Engineer: The target is protein FAR1-RELATED SEQUENCE 6-like from Arachis, possibly a single domain of it: MDFSENNVRNYITTKLRSINVNANVKKMLNYFMRMKEINPNFFYAINIDDDYKFSYALWLDIRCRASYEYYRDVVSFDTTYRTNKHGLPFASFVSVNHYGKSTLLSCALLRNEKIPSFEWVFTQWVKCMGTAPQGIITDKCKTMFGAIRKALSHTHHR

The starting minibinder is: RRRLTPAEREALALQREMRRDNQRIMREVDDDDDDDDDDEEEIILRLAQRQVEPMMRMSERLQRRFRRQ

A model of the two together, with the target as the first chain:
């Protein structure tokens, strides 16, 4: 999927003008746009589905791309979930540093724990960072194996 | 038979710290609300608002460590 800035702007503008757009979706889009306005290092990618619902969001400090180019041998990917509720995984990408210093690369919020959600996150993250990592550390579950096989086919799943 | 390097262990320790912080934030969002009429998008908005700035501050702190080398 080509996630060009023009496609995102056009889609967001159309969705914001729809009377059926959920007010909290509008607030979320405005929040990310404002974060980008006030912080030149803030970068985000967001997807709103055809039902005007949140699908995925990814954000990062663009300064981490320079660090990533030097330390992209292995990346740790982890998820957390809401207590007492289903879904809405929060995900993070952390680089592995041979000097014992790690850096936070990116964060994401997802609608659910299904393979397409993780495929989107990995695909968008690689697009933002410019290249796939050589290795990735995750939970060793069927969802991660499936998503990594599709989105990070040349990455060693450790 | 997969052994973690010291660098991999350090990254996982950072991930555990982040997981604890994010779980705390998620509990606070759930506790501020009793779920009776919650729109899923409202919950996502509240999570994003609480998670974006701390992430950006942590990233800046970690980026400064690279400059000290």
């Amino acid at each position: 999927m080509d996630f060009s800035e023009n496609n995102v702007r056009n889609y967001i503008t159309t969705k914001l003008r729809s009377i059926n757009v959920n007010a909290n979706v509008k607030k979320m889009l405005n929040y990310f746009m404002r974060m980008k306005e006030i912080n030149p290092n803030f970068f985000y990618a967001i997807n709103i589905d055809d039902d005007y619902k949140f699908s995925y969001a990814l954000w990062l400090d663009i300064r981490c791309r320079a660090s990533y180019e030097y330390y992209r041998d292995v990346v740790s990917f982890d998820t957390t979930y809401r207590t007492n509720k289903h879904g809405l995984p929060f995900a993070s990408f952390v680089s592995v540093n041979h000097y014992g210093k790690s850096t936070l690369l990116s964060c994401a919020l997802l609608r659910n724990e299904k393979i397409p959600s993780f495929e989107w996150v990995f695909t968008q993250w690689v697009k933002c960072m410019g290249t796939a990592p050589q290795g990735i550390i995750t939970d060793k579950c069927k969802t991660m194996f499936g998503a990594i096989r599709k989105a990070l086919s040349h990455t060693h799943h450790r | 038979r997969r052994r973690l390097t010291p660098a991999e262990r350090e990254a996982l320790a950072l991930q555990r710290e982040m997981r604890r912080d994010n779980q705390r934030i998620m509990r606070e969002v759930d506790d501020d609300d009793d779920d009776d009429d919650d729109d899923e998008e409202e919950i996502i908005l509240r999570l994003a608002q609480r998670q974006v700035e701390p992430m950006m501050r942590m990233s800046e702190r970690l980026q400064r460590r690279f400059r000290r080398q």

Analyst: All structures and binding outcomes here are computer predictions, not measurements.

Engineer: In the binder, Glu41 touches target Val25 and Lys53, hydrogen-bonds to the Phe54 backbone and pairs with Arg111, while binder Ile43 grazes target Arg82 and Leu88. Is E41V+I43Q worth synthesizing for tighter binding?

Analyst: No, it is predicted to bind worse, so the start remains the running best. Val41 trades the glutamate's contacts for target Asn24, and Gln43 hydrogen-bonds to the target His86 backbone. Contacts farther along the helix also change, leaving the cause unclear.

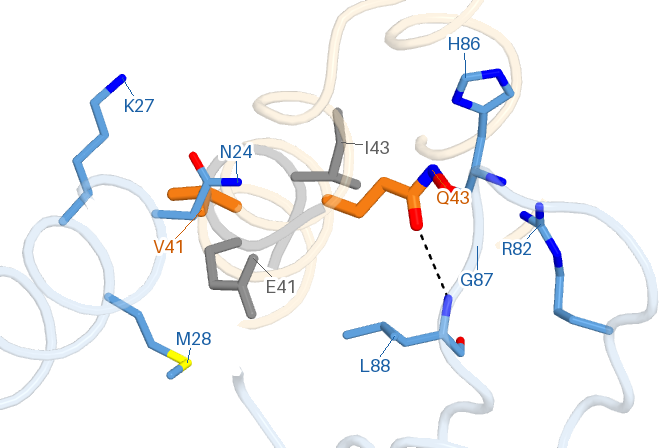
E41V+I43Q near target Asn24, Met28 and His86, with old side chains gray, new ones orange and target residues blue. Throughout, dashed lines are the polar contacts of just the one model drawn; the description keeps to bonds found in a majority of the models.

Engineer: Binder Asn22 rests on target Phe90, and binder Ala48 on target Phe32. In which direction does N22F+A48I push binding?

Analyst: Upward, by prediction, and this mutant becomes the running best. Phe22 reaches target Phe90 and Leu109, while Ile48 meets target Met28, Tyr31, Phe32 and Leu109. Larger nonpolar side chains probably cover this oily surface more fully, though neither change can take the credit alone.

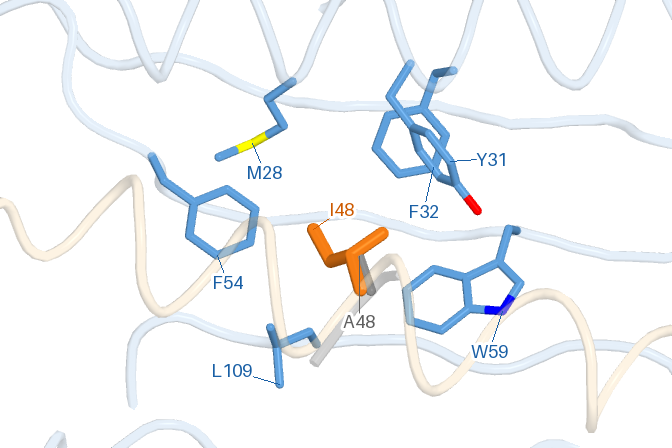
A48I among target Met28, Tyr31, Phe32 and Leu109.

Engineer: On the binder's second helix, Ile44 touches target Met28, Phe54 and Leu88, and Ser59 hydrogen-bonds to target Asp61 and touches Leu104. Does I44V+S59R leave binding intact?

Analyst: Yes, predicted binding is essentially untouched, and the running best stays. Val44 keeps the same partners, suggesting a smaller branched residue suffices. Arg59 lies against target Asp61 but near target Arg63, so attraction and repulsion may cancel.

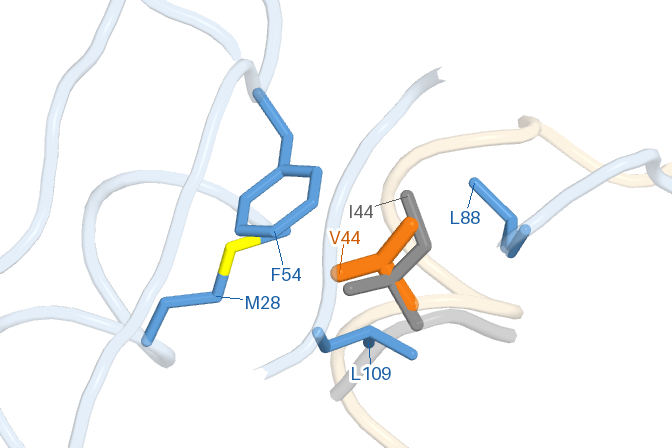
I44V beside target Met28, Phe54 and Leu88.

Engineer: Binder Leu4 sits in a loop with no lasting contact, Phe22 touches target Phe90 and Leu109, and Met58 touches target Leu104. Tell me if L4V+F22M+M58Q compromises binding.

Analyst: Yes, predicted binding is severely compromised. Val4 stays free, Met22 loses target Leu109, and Gln58 only grazes target Leu104. Thinner hydrophobic packing at 22, 58 or both is the likely cost.

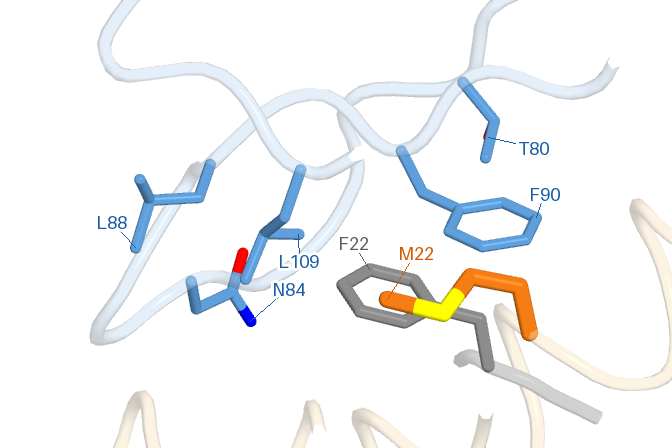
F22M near target Leu88, Phe90 and Leu109.

Engineer: Binder Leu14 brushes target Val94 and Ser102, and Ile44 sits against target Met28, Phe54 and Leu88. Is binding better after L14V+I44V, or not?

Analyst: Not better; it is predicted to be about unchanged, so neither change is kept. Val14 rests on target Val94, and Val44 again holds its neighbours. Both sites seem content with a smaller nonpolar residue.

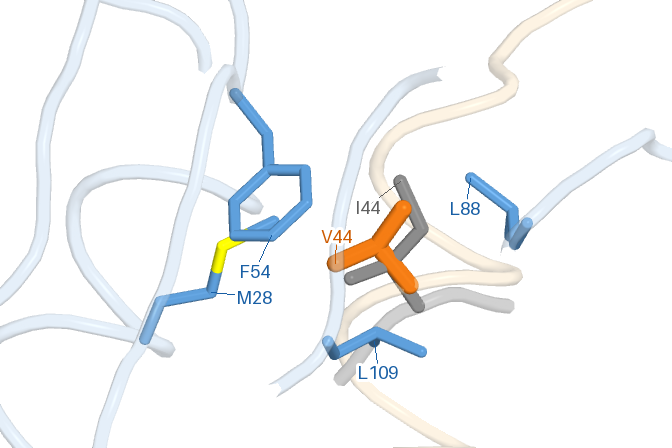
I44V with target Met28, Phe54, Leu88 and Leu109.

Engineer: Binder Glu42 touches target Asn24, Leu45 lies on target Lys27, Met28 and Tyr31, and Gln63 meets target Arg63 and Cys64. Evaluate E42R+L45E+Q63V: better binder, worse binder, or equivalent?

Analyst: A far worse binder, as modelled, and its pose shifts. Arg42 finds no stable partner, Glu45 turns to target Asn22 and Asn24, and Val63 only skims target Leu104. A charge at 45 plausibly undoes the packing against the target helix, though the other changes may contribute.

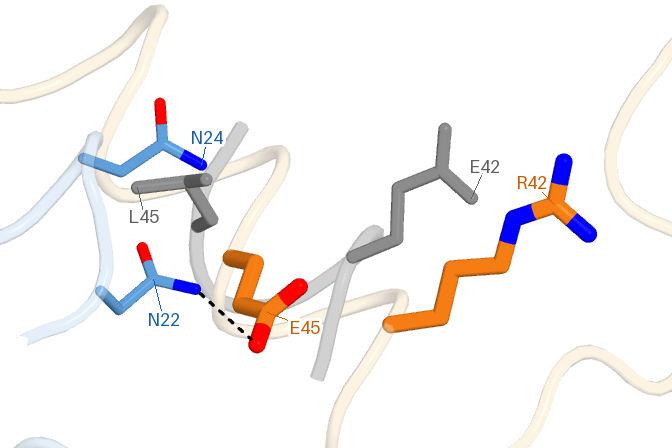
E42R+L45E near target Asn22 and Asn24.

Engineer: Binder Glu10 hydrogen-bonds to target Ser102, Met18 touches target Ser92 and Leu104, and Glu41 contacts target Met28, Lys53 and the Phe54 backbone. If I want tighter binding, is E10L+M18F+E41R worth making?

Analyst: No, it is expected to bind far worse. Leu10 moves to target Val96 and Gly100, Phe18 lodges among target Tyr81, Phe90, Ser92, Leu105 and Cys107, and Arg41 touches target Asn24. Binder Phe22 loses target Leu109, so the new ring may disturb nearby packing, but its effect isn't isolated.

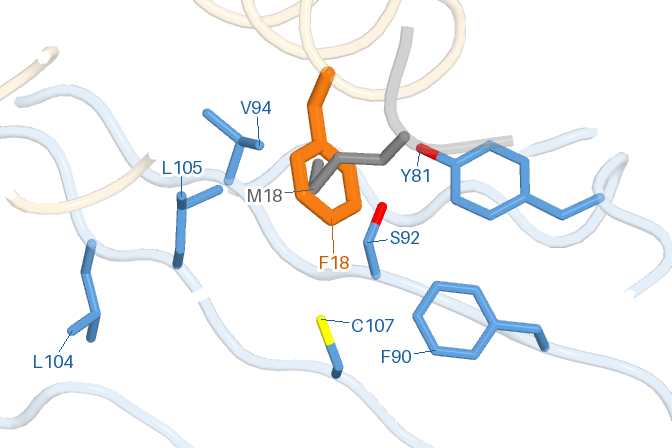
M18F among target Tyr81, Phe90, Ser92 and Cys107.

Engineer: Binder Glu10 bonds to target Ser102, Ala11 touches target Val94, and Leu45 covers target Lys27, Met28 and Tyr31. Which way does E10A+A11R+L45K push binding?

Analyst: Steeply downward in the prediction, with the binder repositioned. Ala10 touches target Gly100, Arg11 stretches to target Ser76, Val96 and Ile137, and Lys45 has no steady partner. Binder Gln15 loses its bond to the target Ser76 backbone. Charge at 45 is again a suspect, as is bulk at 11.

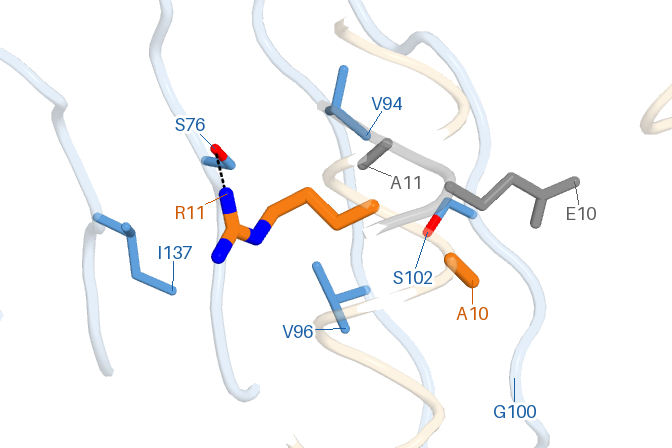
E10A+A11R near target Ser76, Val96, Gly100 and Ile137.

Engineer: Binder Val52 sits against target Tyr31, Phe42 and Trp59, and Ser59 bonds to target Asp61. Does V52W+S59V leave binding intact?

Analyst: No, it impairs predicted binding. Trp52 gains target Met28, Phe32 and Leu109 but leaves Phe42, which binder Met56 also loses. Val59 gives up the hydrogen bond and touches target Phe90 and Cys107. The tryptophan may be too big for the helix to seat as before, although the valine could share the blame.

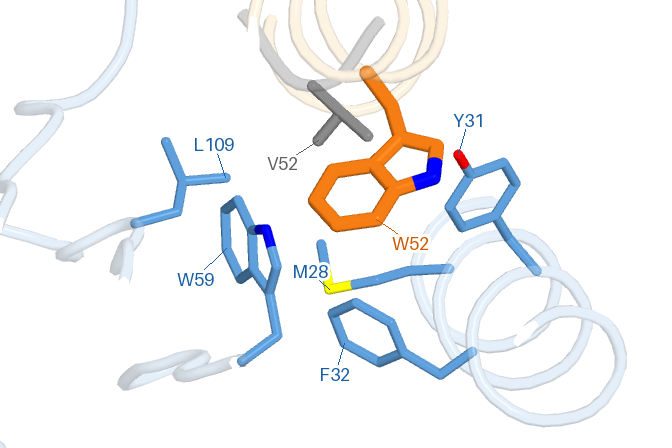
V52W among target Met28, Tyr31, Phe32 and Trp59.

Engineer: Binder Gln15 hydrogen-bonds to the side chains and backbones of target Ser76 and Ser92. Binder Phe22 touches target Phe90 and Leu109, and Leu47 grazes target Leu88. Tell me if Q15L+F22L+L47W compromises binding.

Analyst: Yes, drastically, by prediction. The binder has no reliable placement, so there are no new contacts to interpret. Leucine cannot make glutamine's side-chain hydrogen bonds, which is one plausible cause.

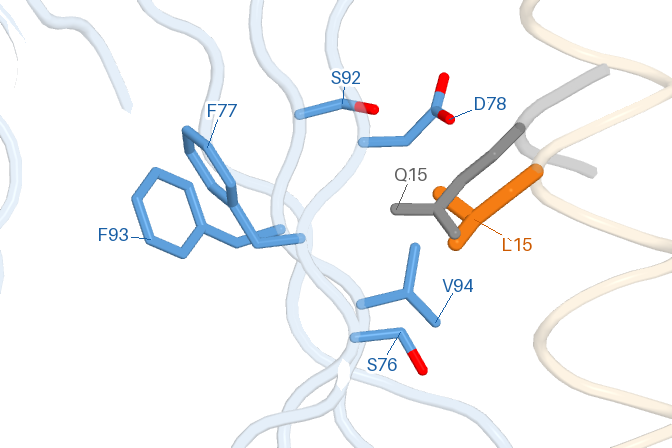
Q15L with target Ser76, Asp78, Ser92 and Val94.

Engineer: Binder Met26 touches target Asn84, Asp33 in the connecting loop has no regular partner, and Met58 rests on target Leu104. Is binding better after M26Q+D33F+M58L, or not?

Analyst: Better, yes, as computed, and this mutant is the new running best. Gln26 lies on target Gly87 and hydrogen-bonds to the Leu88 backbone. Phe33 stays free, Leu58 keeps target Leu104, and binder Ser59 gains a bond to that residue's backbone. The added hydrogen bonds may explain the gain, but the changes aren't separated.

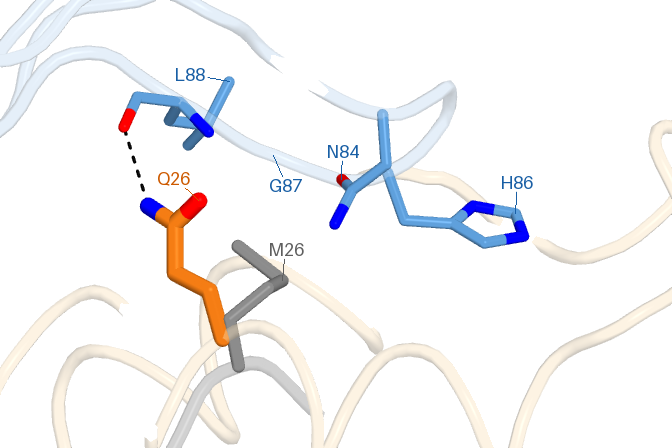
M26Q beside target Asn84, His86, Gly87 and Leu88.

Engineer: Binder Phe33 and Asp34 make no lasting contact, and Leu58 touches target Leu104. Evaluate F33L+D34F+L58Q: better binder, worse binder, or equivalent?

Analyst: A far worse binder, the prediction says. The loop residues remain free. Gln58 touches target Thr103 and Leu104, but binder Ser59 and Leu62 lose their respective bond and packing to Leu104. Both mutants carrying Gln58 fare badly, suggesting this site needs a nonpolar residue.

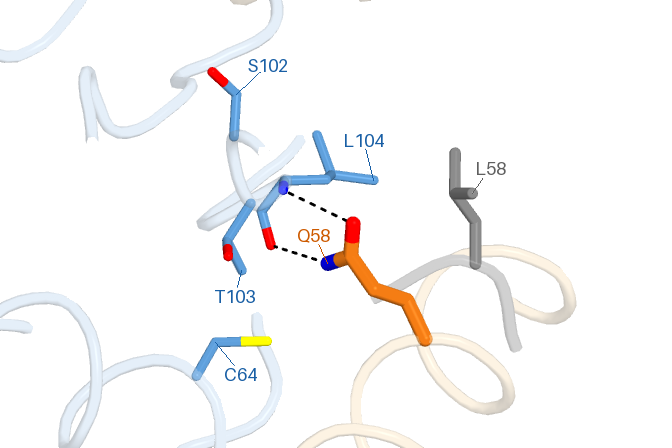
L58Q near target Thr103 and Leu104.

Engineer: Binder Glu41 contacts target Val25, Met28 and the Phe54 backbone, Gln51 touches target Trp59 and Phe90, and Met55 touches target Phe90, Leu104 and Cys107. Is E41A+Q51I+M55I worth synthesizing for tighter binding?

Analyst: Probably not; predicted binding looks unchanged, and the running best stays. Ala41 makes only glancing contacts, Ile51 adds target Leu109, and Ile55 swaps target Leu104 for Trp59. Either the glutamate's hydrogen bond matters little or the new packing offsets its loss.

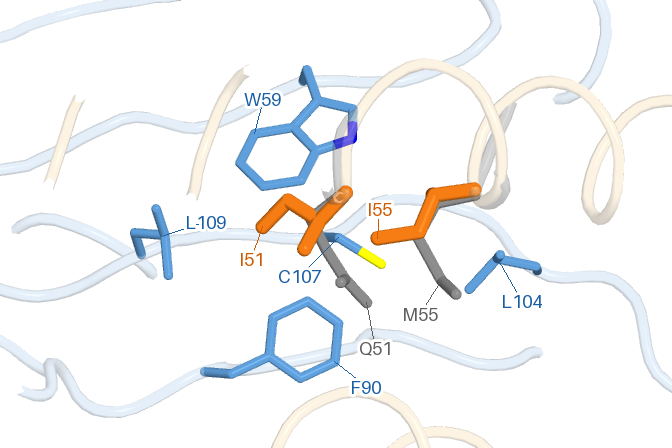
Q51I+M55I against target Trp59, Phe90, Cys107 and Leu109.

Engineer: Binder Ser59 bonds to the target Leu104 backbone, and Gln63 bonds to target Asp61 while touching Arg63 and Cys64. In which direction does S59H+Q63H push binding?

Analyst: Downward, as modelled. His59 keeps the backbone bond and adds target Asp61 and Leu105, while His63 retains only target Arg63. Binder Glu60 now lies near target Asp61, so repulsion may contribute, but the contacts give no firm explanation.

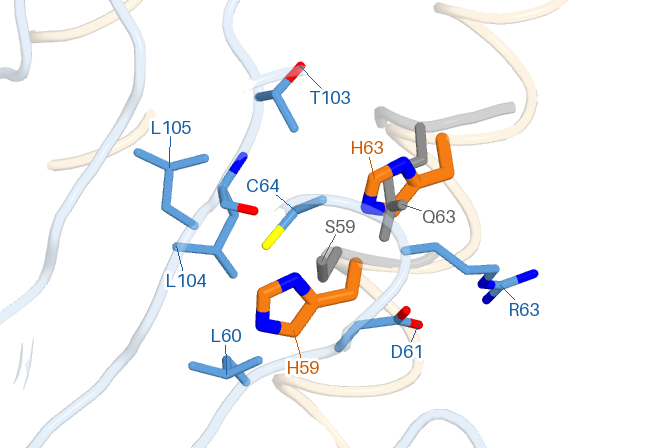
S59H+Q63H near target Asp61, Arg63 and Leu104.

Engineer: Binder Ala11 makes a backbone hydrogen bond with target Ser102, and Leu14 rests on target Val94. Does A11L+L14A leave binding intact?

Analyst: No, binding is predicted to weaken. Leu11 covers target Val94, Ser95 and Val96, while Ala14 loses contact. Binder Met18, Met55 and Leu58 all move from target Leu104 to Leu105. Bulk at 11, or its removal at 14, may nudge the packing out of register.

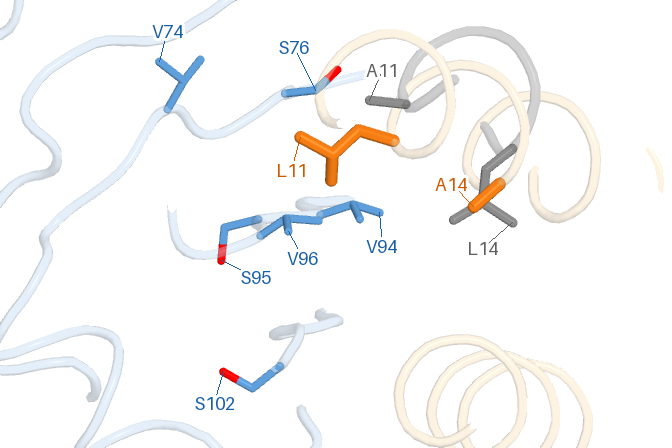
A11L+L14A near target Val94, Ser95, Val96 and Ser102.

Engineer: Binder Leu12 only brushes target Ser76, and Gln63 contacts target Asp61, Arg63 and Cys64. Tell me if L12F+Q63D compromises binding.

Analyst: No, predicted binding is intact, though without a gain to carry forward. Phe12 reaches target Ile137, and Asp63 just grazes target Arg63. The glutamine's contacts seem dispensable, unless the new ring compensates for them.

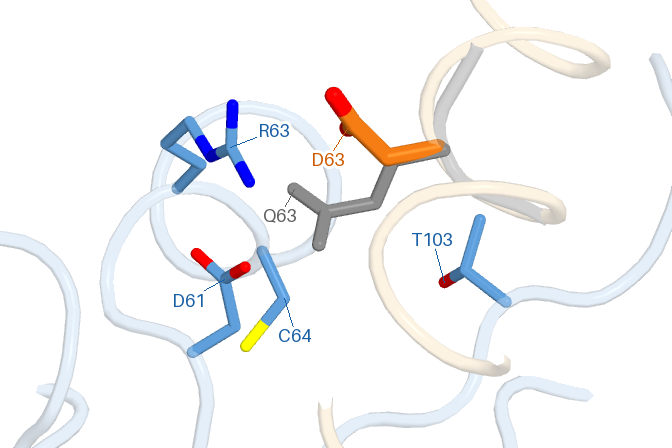
Q63D beside target Asp61, Arg63 and Cys64.

Engineer: Binder Glu10 and Arg65 both hydrogen-bond to target Ser102, and Glu10 also touches target Lys101. Is binding better after E10A+R65Q, or not?

Analyst: Not better; the prediction is about the same. Neither new residue keeps a steady contact, so these bonds to the target loop probably add little, perhaps because water competes for them. That also points to A11R or L45K in the earlier mutant containing E10A.

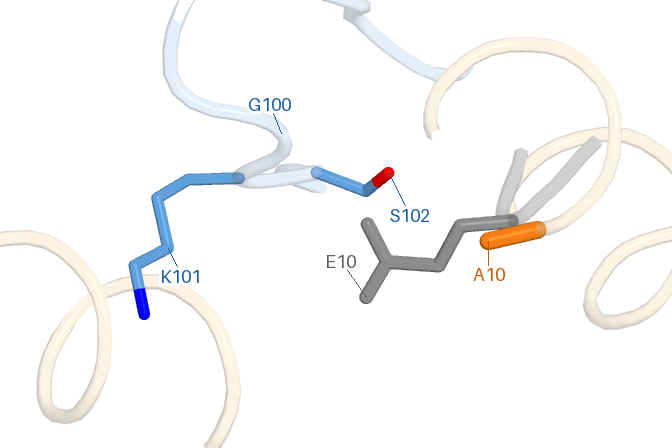
E10A near target Gly100, Lys101 and Ser102.

Engineer: Which design is best overall?

Analyst: The one carrying N22F+M26Q+D33F+A48I+M58L, which has a confidently modelled interface and is predicted to bind better than the start: RRRLTPAEREALALQREMRRDFQRIQREVDDDFDDDDDDEEEIILRLIQRQVEPMMRLSERLQRRFRRQ

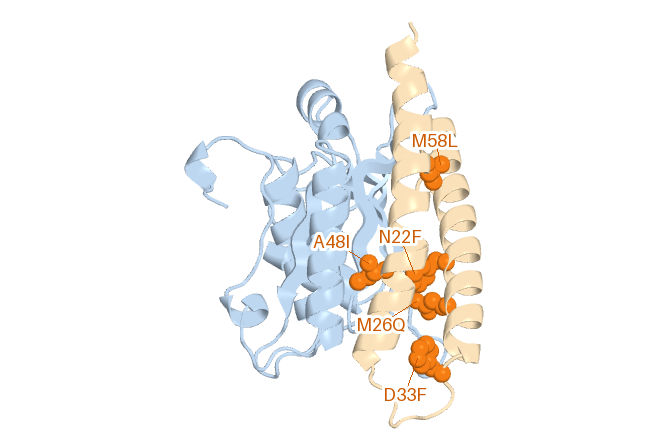
The final complex, with the target pale blue, the binder pale orange and side chains that differ from the start as orange spheres.

Engineer: What does this target want from a binder?

Analyst: The predictions favor well-fitted nonpolar side chains on both binder helices. Phe22 covers target Phe90 and Leu109, Leu45, Ile48 and Val52 line the target helix around Met28 and Tyr31, and Leu58 sits on target Leu104. Valine appears sufficient at binder positions 14 and 44.

They also favor neutral polar residues that reach the target backbone: Gln15 to target Ser76 and Ser92, Gln26 to target Leu88, and Ser59 to target Leu104. The hydrogen bonds from binder positions 10, 41, 63 and 65 look less essential.

The predictions argue against charge at 45, glutamine at 58, extra bulk at 11, 18 or 52, and removing Gln15, although each of these is inferred from combined changes. A bigger side chain that touches more of the target can still accompany weaker predicted binding when its neighbours lose their places.